The target is a bacterial RelE/ParE family toxin from a type II toxin-antitoxin system: MKRVFKTRHFSRWARKSGLPDRALCHAIEEIEAGLIDADLGGGVVKKRVALPGRGKSGGARTLIATNYGNRWIFVFGFAKNVRANVSSRELEALQKLAEDLLRLNEAELQASTAQGSLEEMCHERSDI

The starting binder is a 122-residue nanobody: DVQLVESGGGLVQAGGSLRLSCAASGFTVSSYFMYWGRQAPGKGREWVSGIFPPGSSMAYASSVKGRFTISRDNAKNTLYLQMNNLKPEDTALYYCARIDVDSDGEIDYEYWGQGTQVTVSS

Predicted complex (target, then binder):
Amino acid sequence: MKRVFKTRHFSRWARKSGLPDRALCHAIEEIEAGLIDADLGGGVVKKRVALPGRGKSGGARTLIATNYGNRWIFVFGFAKNVRANVSSRELEALQKLAEDLLRLNEAELQASTAQGSLEEMCHERSDI
Amino acid sequence: DVQLVESGGGLVQAGGSLRLSCAASGFTVSSYFMYWGRQAPGKGREWVSGIFPPGSSMAYASSVKGRFTISRDNAKNTLYLQMNNLKPEDTALYYCARIDVDSDGEIDYEYWGQGTQVTVSS
Repeated sequence: MKRVFKTRHFSRWARKSGLPDRALCHAIEEIEAGLIDADLGGGVVKKRVALPGRGKSGGARTLIATNYGNRWIFVFGFAKNVRANVSSRELEALQKLAEDLLRLNEAELQASTAQGSLEEMCHERSDI
Repeated sequence: DVQLVESGGGLVQAGGSLRLSCAASGFTVSSYFMYWGRQAPGKGREWVSGIFPPGSSMAYASSVKGRFTISRDNAKNTLYLQMNNLKPEDTALYYCARIDVDSDGEIDYEYWGQGTQVTVSS
């Protein structure tokens, strides 16, 4: 059962950027289907997400910590018109953050959610 | 002008604690990715911990995780590194840094402080 989260940092950025949860959830489905922009190693993937009502140049770049299975955490984002990539220093930090987030046990994950450090999203529909 | 001034280093016994400070001027610390690095004698520079703007996303090198905590105080425009349970292997010159990236994501410029020495005795 996959679970999808945003960090507090990403949540604040996504709100200011007008990036709705449905666009983020769709991006995860695309990654599961093999449609990623880059696998940066260390549990970090890069994925473009289009902003509603904007063209390609108005989209966002997102970085996701994932094991390609049951855990997906949006950890960083930036607008395409600001820059194309993260730096080597930022990537190193994101890879370490991803390692930490992917190792959280269930109790730690629940505590992080209760504290607001993580926000769970993309609840699955199990009807017909 | 961008300036970074580290302080709080010193001599401490193994198992002890220190808090390093990085006073920033010429920019707002909460607007940039910032990190602590260290350089031990005769070794290359090692990334220690980073903090992303804004919010609380923080990352740590495996060797310091659970012992070190990065934070910032936006009112004082200061970055901190709380170092607990110090080990002799933590002996190094500690520096804080800000990077600027260009539109391609490459490091365009990197600002460093002079560093503060931390020495952990057995």

The site centres on the target's helix from Ser88 to Asp100, the preceding loop, and nearby Phe76 and His9. The nanobody meets it with its three binding loops, CDR1 to CDR3, and part of its framework. Residues are numbered sequentially along each chain, without an antibody numbering scheme. Nothing here is measured; every structure and effect is predicted.

## Round 1: Ser57

With leucine in place of Ser57 in CDR2, the modelled nanobody is seemingly a far stronger binder. Serine rests against the target's His9; leucine keeps that contact and also reaches Leu97, probably burying more nonpolar surface. This becomes the working design.

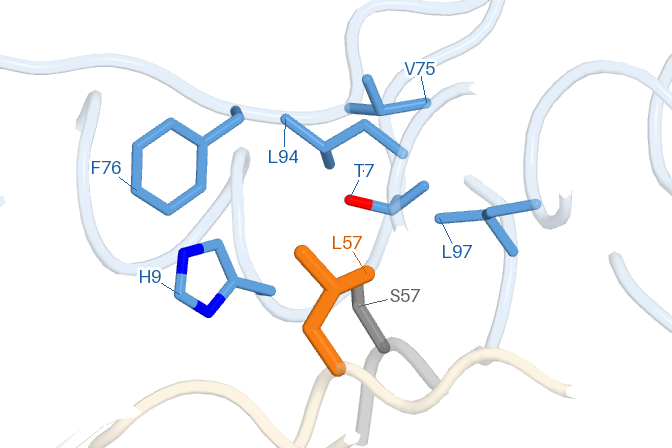
Leucine (orange) in place of Ser57 (gray), with target residues in blue, including His9 and Leu97. In every panel, a dashed line is a polar contact in that particular model; the text counts only contacts that most of the models share.

## Round 2: Phe52

With tyrosine in place of Phe52 in CDR2, predicted binding is far weaker than in the working design. Phenylalanine nestles among the target's Phe76, Glu90, Ala93 and Leu94. The variant cannot be placed reliably, but this largely nonpolar patch may have no room for a hydroxyl. Phe52 stays.

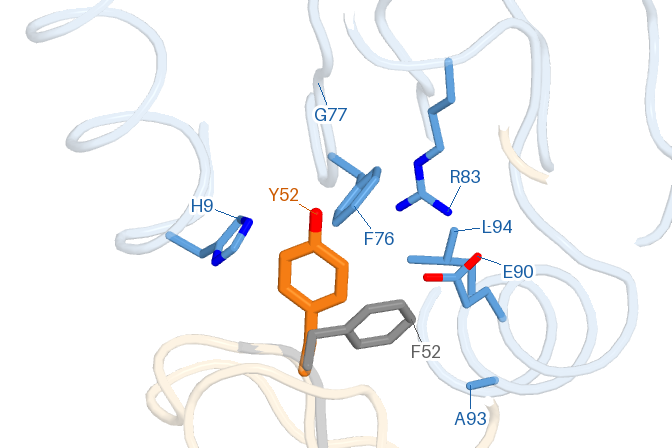
Tyrosine in place of Phe52, overlaid on the earlier pose, with target Phe76, Glu90, Ala93 and Leu94.

## Round 3: Phe52

Should asparagine go in place of Phe52, the target is expected to be held far more weakly. Again no trustworthy pose emerges. A small polar amide presumably cannot reproduce the ring's packing, and the swap is dropped.

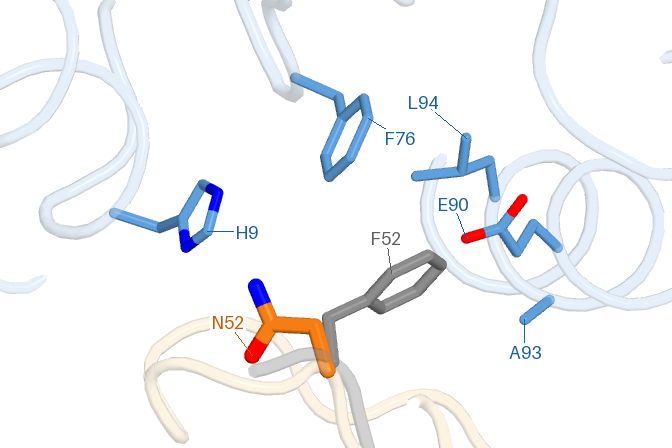
Asparagine in place of Phe52, overlaid on the earlier pose, with target Phe76, Ala93 and Leu94.

## Round 4: Tyr35

With arginine in place of Tyr35 in CDR1, predicted affinity falls sharply. Tyrosine lies against the target's Arg89 and hydrogen-bonds to it. The variant's arrangement is uncertain, though repulsion between two arginines is a plausible cause. Tyr35 stays.

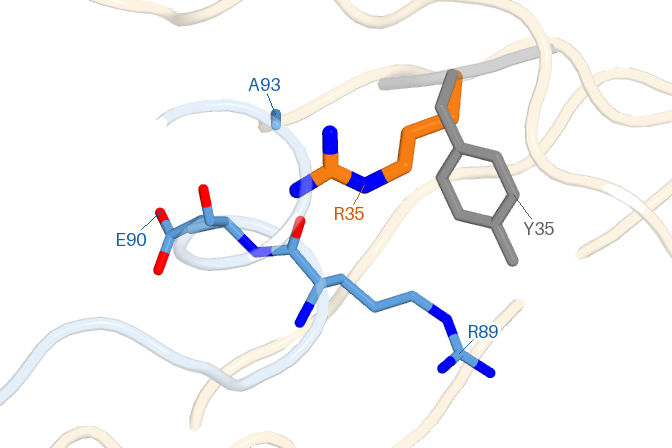
Arginine in place of Tyr35, overlaid on the earlier pose, with target Arg89, Glu90 and Ala93.

## Round 5: Ala59

Modelled with tryptophan in place of Ala59 in CDR2, the nanobody appears a much weaker binder. Alanine sits against the target's Ala93, where a bulky double ring probably cannot fit, although the variant gives no dependable structure to confirm this. Ala59 remains.

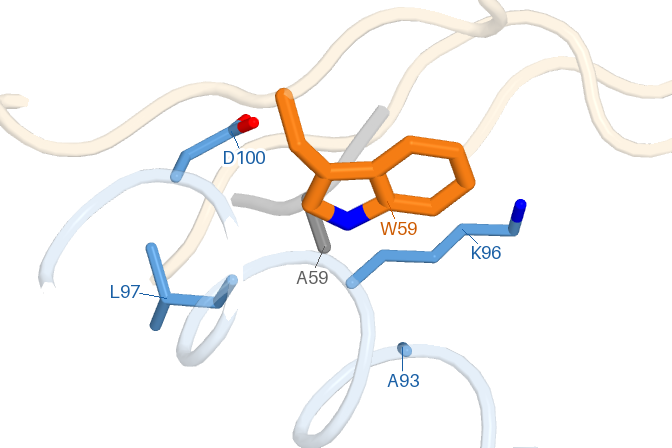
Tryptophan in place of Ala59, with target Ala93, Lys96, Leu97 and Asp100.

## Round 6: Ser56

With aspartate in place of Ser56 in CDR2, computed binding is stronger than in the working design. Serine only grazes the target's His9 and Arg12. Aspartate packs against and hydrogen-bonds to His9, and its negative charge forms a salt bridge with Arg12, which together likely explain the gain. The swap is kept.

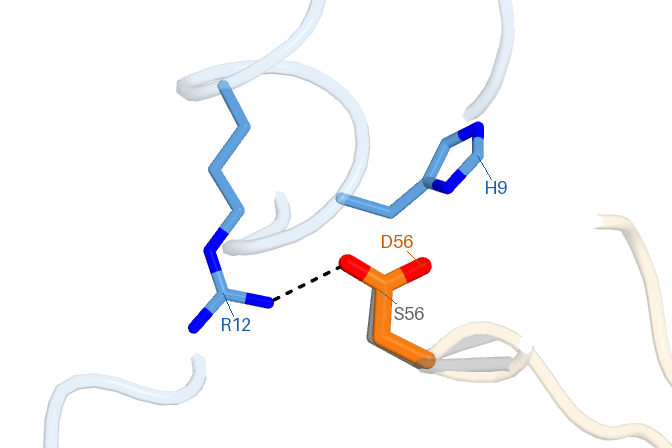
Aspartate in place of Ser56, with target His9 and Arg12.

## Round 7: Val29, Ile99 and Ile107

Should the binder take phenylalanine in place of Val29, serine in place of Ile99 and threonine in place of Ile107, it is predicted to hold the target more tightly. Position 29 in CDR1 makes no lasting contact either way. In CDR3, Ile99 touches the target's Arg89 and Glu90, whereas Ser99 keeps Arg89 and hydrogen-bonds to Ser87. Thr107 gives up isoleucine's contacts with target Ser87 and Arg89.

Elsewhere, the binder's Asp108 gains packing and hydrogen bonds with target Ser88, while hydrogen bonds from Tyr35 to target Arg89 and from Ser103 to target Ala84 disappear. No single swap can be credited, and all three carry forward.

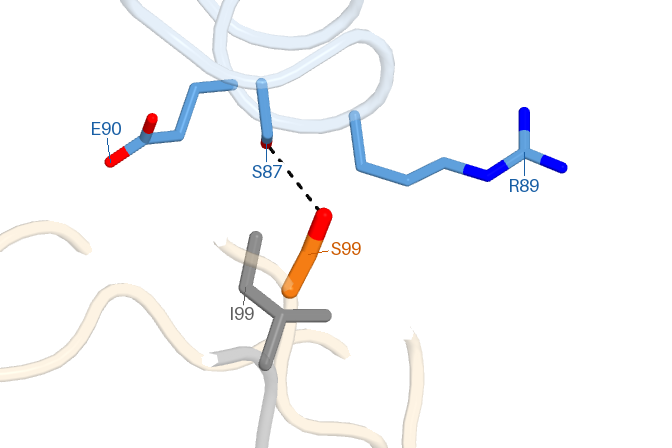
Serine in place of Ile99, with target Ser87, Arg89 and Glu90.

## Round 8: Ser99

With tryptophan in place of Ser99, affinity is expected to drop steeply. The ring reaches the target's Leu63, Phe76, Glu90 and Leu94 and hydrogen-bonds to Glu90, but the binder shifts. Serine's bond to target Ser87 goes, Val101 leaves that same residue, and Asp108 loses part of its hold on target Ser88. The new packing apparently cannot repay these losses, so Ser99 stays.

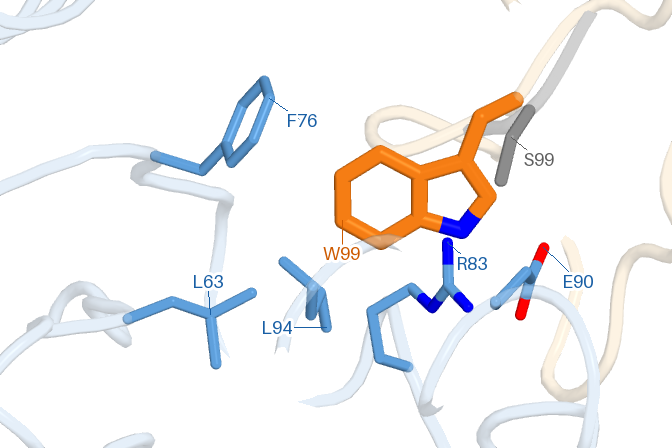
Tryptophan in place of Ser99, with the earlier binder overlaid on the new pose beside target Leu63, Phe76, Glu90 and Leu94.

## Round 9: Val101

With threonine in place of Val101 in CDR3, the modelled nanobody seems about as good a binder. Both side chains rest on the target's Ser87, consistent with their similar branched shapes. The working design keeps valine.

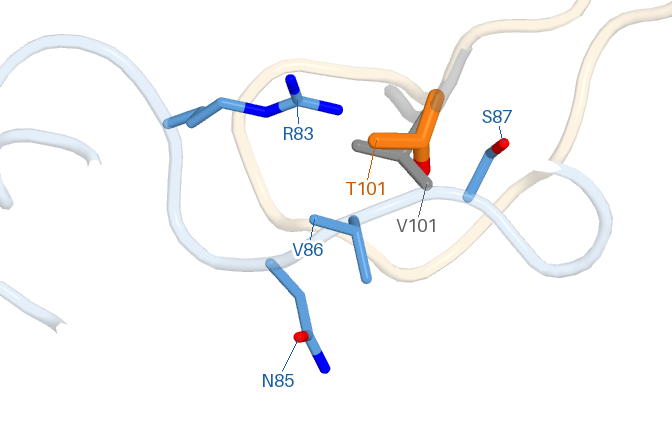
Threonine in place of Val101, with target Asn85, Val86 and Ser87.

## Round 10: Pro53

With glycine in place of Pro53 in CDR2, predicted binding is about as strong as in the working design. A faint contact with the target's His9 vanishes, while the binder's Pro54 settles against that histidine and Tyr35 regains its hydrogen bond to target Arg89. Added flexibility may offset these gains. Pro53 remains.

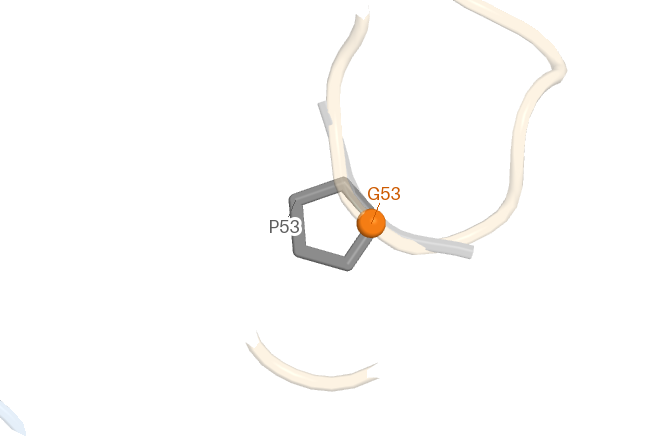
Glycine in place of Pro53, with no target residue near enough to draw.

## Round 11: Phe33

Should asparagine go in place of Phe33 in CDR1, the predicted hold on the target is far weaker. The ring spans the target's Arg89, Glu90 and Ala93; asparagine touches only Glu90. Its hydrogen bond there, and another from Pro53's backbone to target His9, seem poor compensation for broad packing. Phe33 stays.

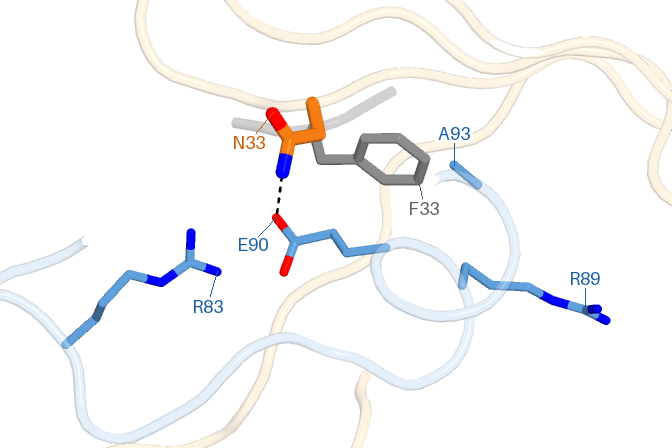
Asparagine in place of Phe33, with target Arg89, Glu90 and Ala93.

## Round 12: Glu106

With aspartate in place of Glu106 in CDR3, computed affinity stays roughly put. The charge is unchanged, and neither side chain consistently meets the target. The swap is not taken up.

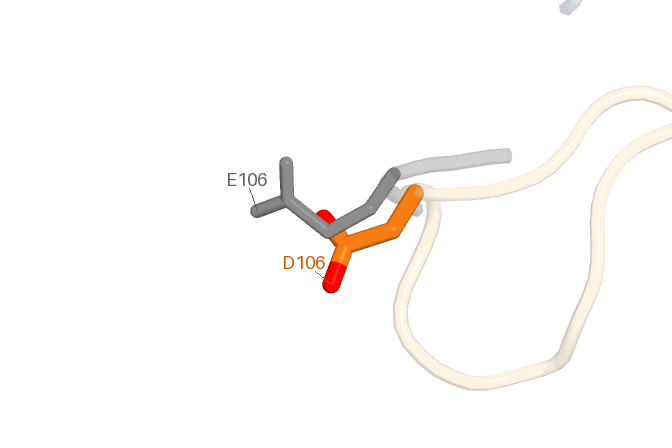
Aspartate in place of Glu106, with no target residue near enough to draw.

## Round 13: Phe52, Asp56 and Gly105

Modelled with methionine in place of Phe52, glutamate in place of Asp56 and aspartate in place of Gly105, the nanobody looks a far weaker binder. Methionine retains the target's Phe76 and Leu94 but loses Glu90 and Ala93. Glutamate keeps the bridge to target Arg12 but loses His9. In CDR3, position 105 stops brushing target Ala84 and Asn85, while Val101 picks up the latter. The CDR2 losses are plausible causes, though the effects cannot be separated. None is kept.

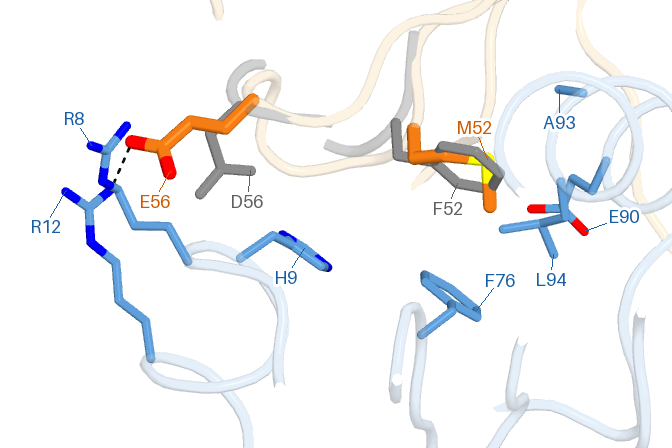
Methionine in place of Phe52 and glutamate in place of Asp56, with target His9, Arg12, Phe76 and Leu94.

## Round 14: Pro54, Val101 and Glu106

With glycine in place of Pro54, threonine in place of Val101 and aspartate in place of Glu106, predicted binding is weaker than in the working design. Gly54 loses proline's light touch on the target's His9, Thr101 still meets target Ser87, and position 106 stays out of contact. The latter two swaps change little alone, so suspicion falls on glycine, which may loosen CDR2. All are dropped.

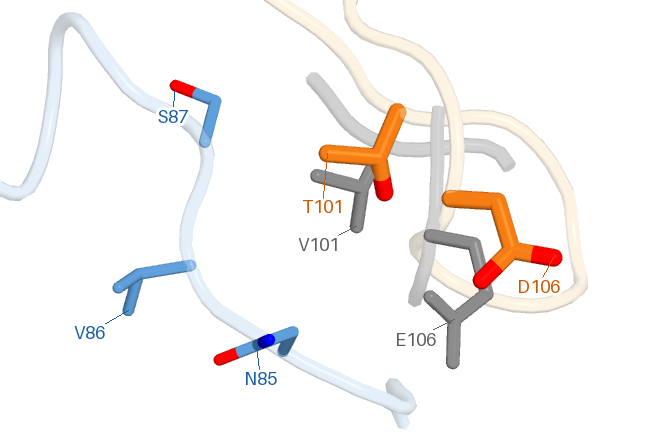
Threonine in place of Val101 and aspartate in place of Glu106, with target Asn85, Val86 and Ser87.

## Round 15: Pro54

Should aspartate go in place of Pro54, the target is expected to be held more weakly. Both residues merely skim the target's His9, so contacts do not explain the loss. Proline's rigidity may help shape the loop, and it stays.

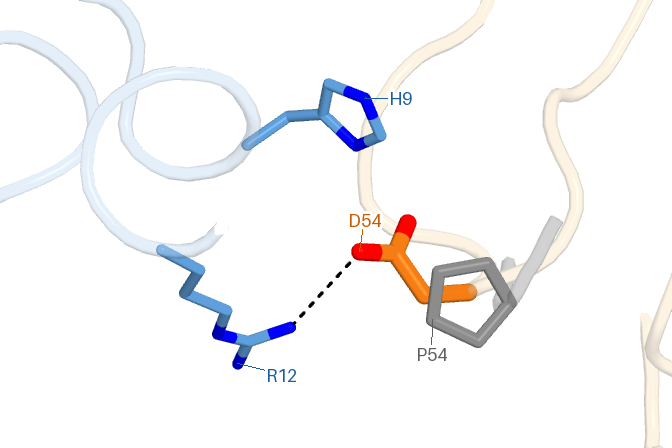
Aspartate in place of Pro54, with target His9 and Arg12.

## Round 16: Val101, Asp108 and Glu110

With serine in place of Val101, isoleucine in place of Asp108 and tyrosine in place of Glu110, all in CDR3, predicted affinity decreases greatly. Ser101 scarcely reaches the target's Ser87, and Ser99 loses its bond to that residue. Ile108 forfeits aspartate's hydrogen bonds to target Ser88. Tyr110 bonds to target Ser88 and leans on Arg89, but lacks glutamate's salt bridge to it. The combined disruption probably explains the fall, and none is kept.

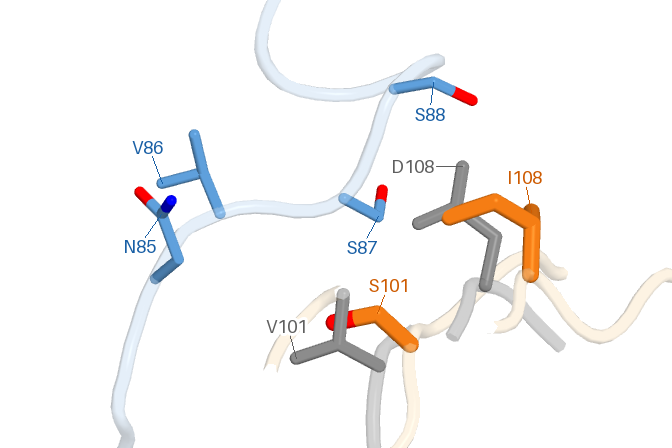
Isoleucine in place of Asp108 and serine in place of Val101, with target Ser87 and Ser88.

## Round 17: Met58

With valine in place of Met58 in CDR2, the modelled nanobody seems little different as a binder. Either residue only brushes the target's Leu97, presumably leaving little to gain or lose. Met58 remains.

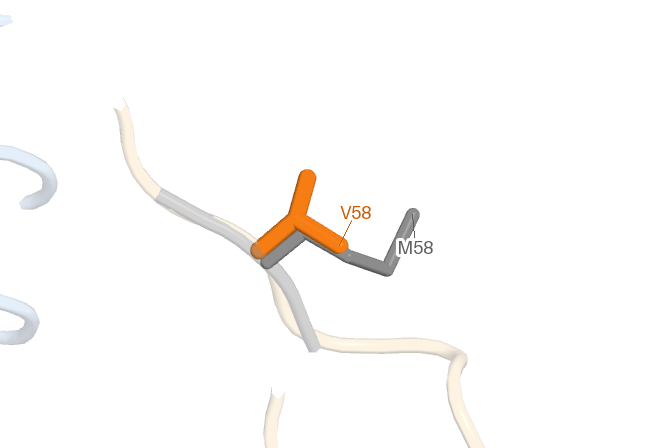
Valine in place of Met58, with no target residue near enough to draw.

## Round 18: Phe33, Leu57 and Asp100

With tryptophan in place of Phe33, arginine in place of Leu57 and threonine in place of the binder's Asp100, computed binding is far weaker than in the working design. Beforehand, Phe33 covers the target's helix, Leu57 meets target His9 and Leu97, and Asp100 in CDR3 grazes target Ser87. The variant has no reliable pose, so crowding at 33 and misplaced charge at 57 remain guesses. All three are dropped.

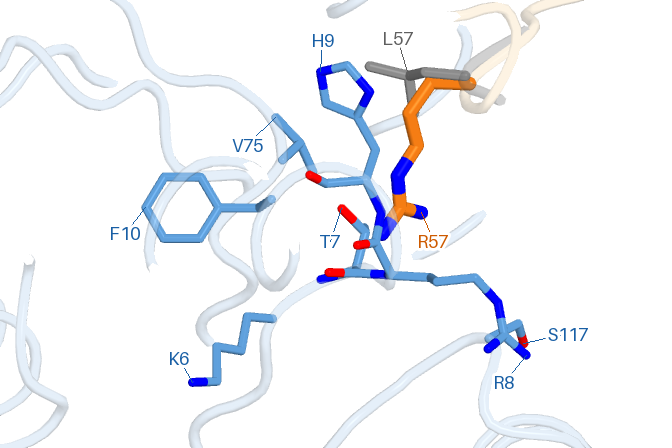
Arginine in place of Leu57, overlaid on the earlier pose, with target Lys6, Arg8, His9 and Val75.

## What the target wants

The best design comes from round 7 and is predicted to bind far more strongly than the start: DVQLVESGGGLVQAGGSLRLSCAASGFTFSSYFMYWGRQAPGKGREWVSGIFPPGDLMAYASSVKGRFTISRDNAKNTLYLQMNNLKPEDTALYYCARSDVDSDGETDYEYWGQGTQVTVSS

It carries Phe29, Asp56, Leu57, Ser99 and Thr107.

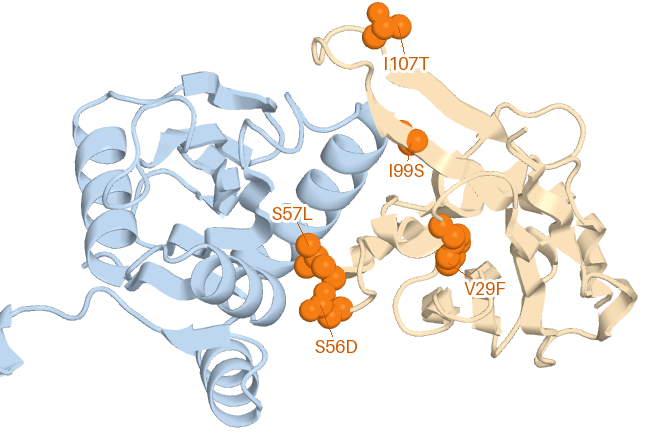
The final complex, with the target pale blue, the binder pale orange and side chains that differ from the start as orange spheres.

The predictions favor a nonpolar centre on the binder: phenylalanines at 33 and 52 against the target's helix, leucine at 57 reaching target Leu97, and a small residue at 59. Tyr35 adds packing on target Arg89. Framework Trp47 also lies on the helix and Lys65 pairs with target Asp100, though neither is varied here.

Around that centre, they favor matched polar partners: aspartate at 56 for the target's His9 and Arg12 and, on evidence drawn mostly from combined swaps, serine at 99 for its Ser87, aspartate at 108 for its Ser88 and glutamate at 110 for its Arg89. Binder positions 53, 58, 101 and 106 tolerate the single swaps tried.

They argue against tryptophan at 59 or 99, arginine at 35, replacing Pro54, adding a hydroxyl to Phe52, or trading either central phenylalanine for a small polar side chain.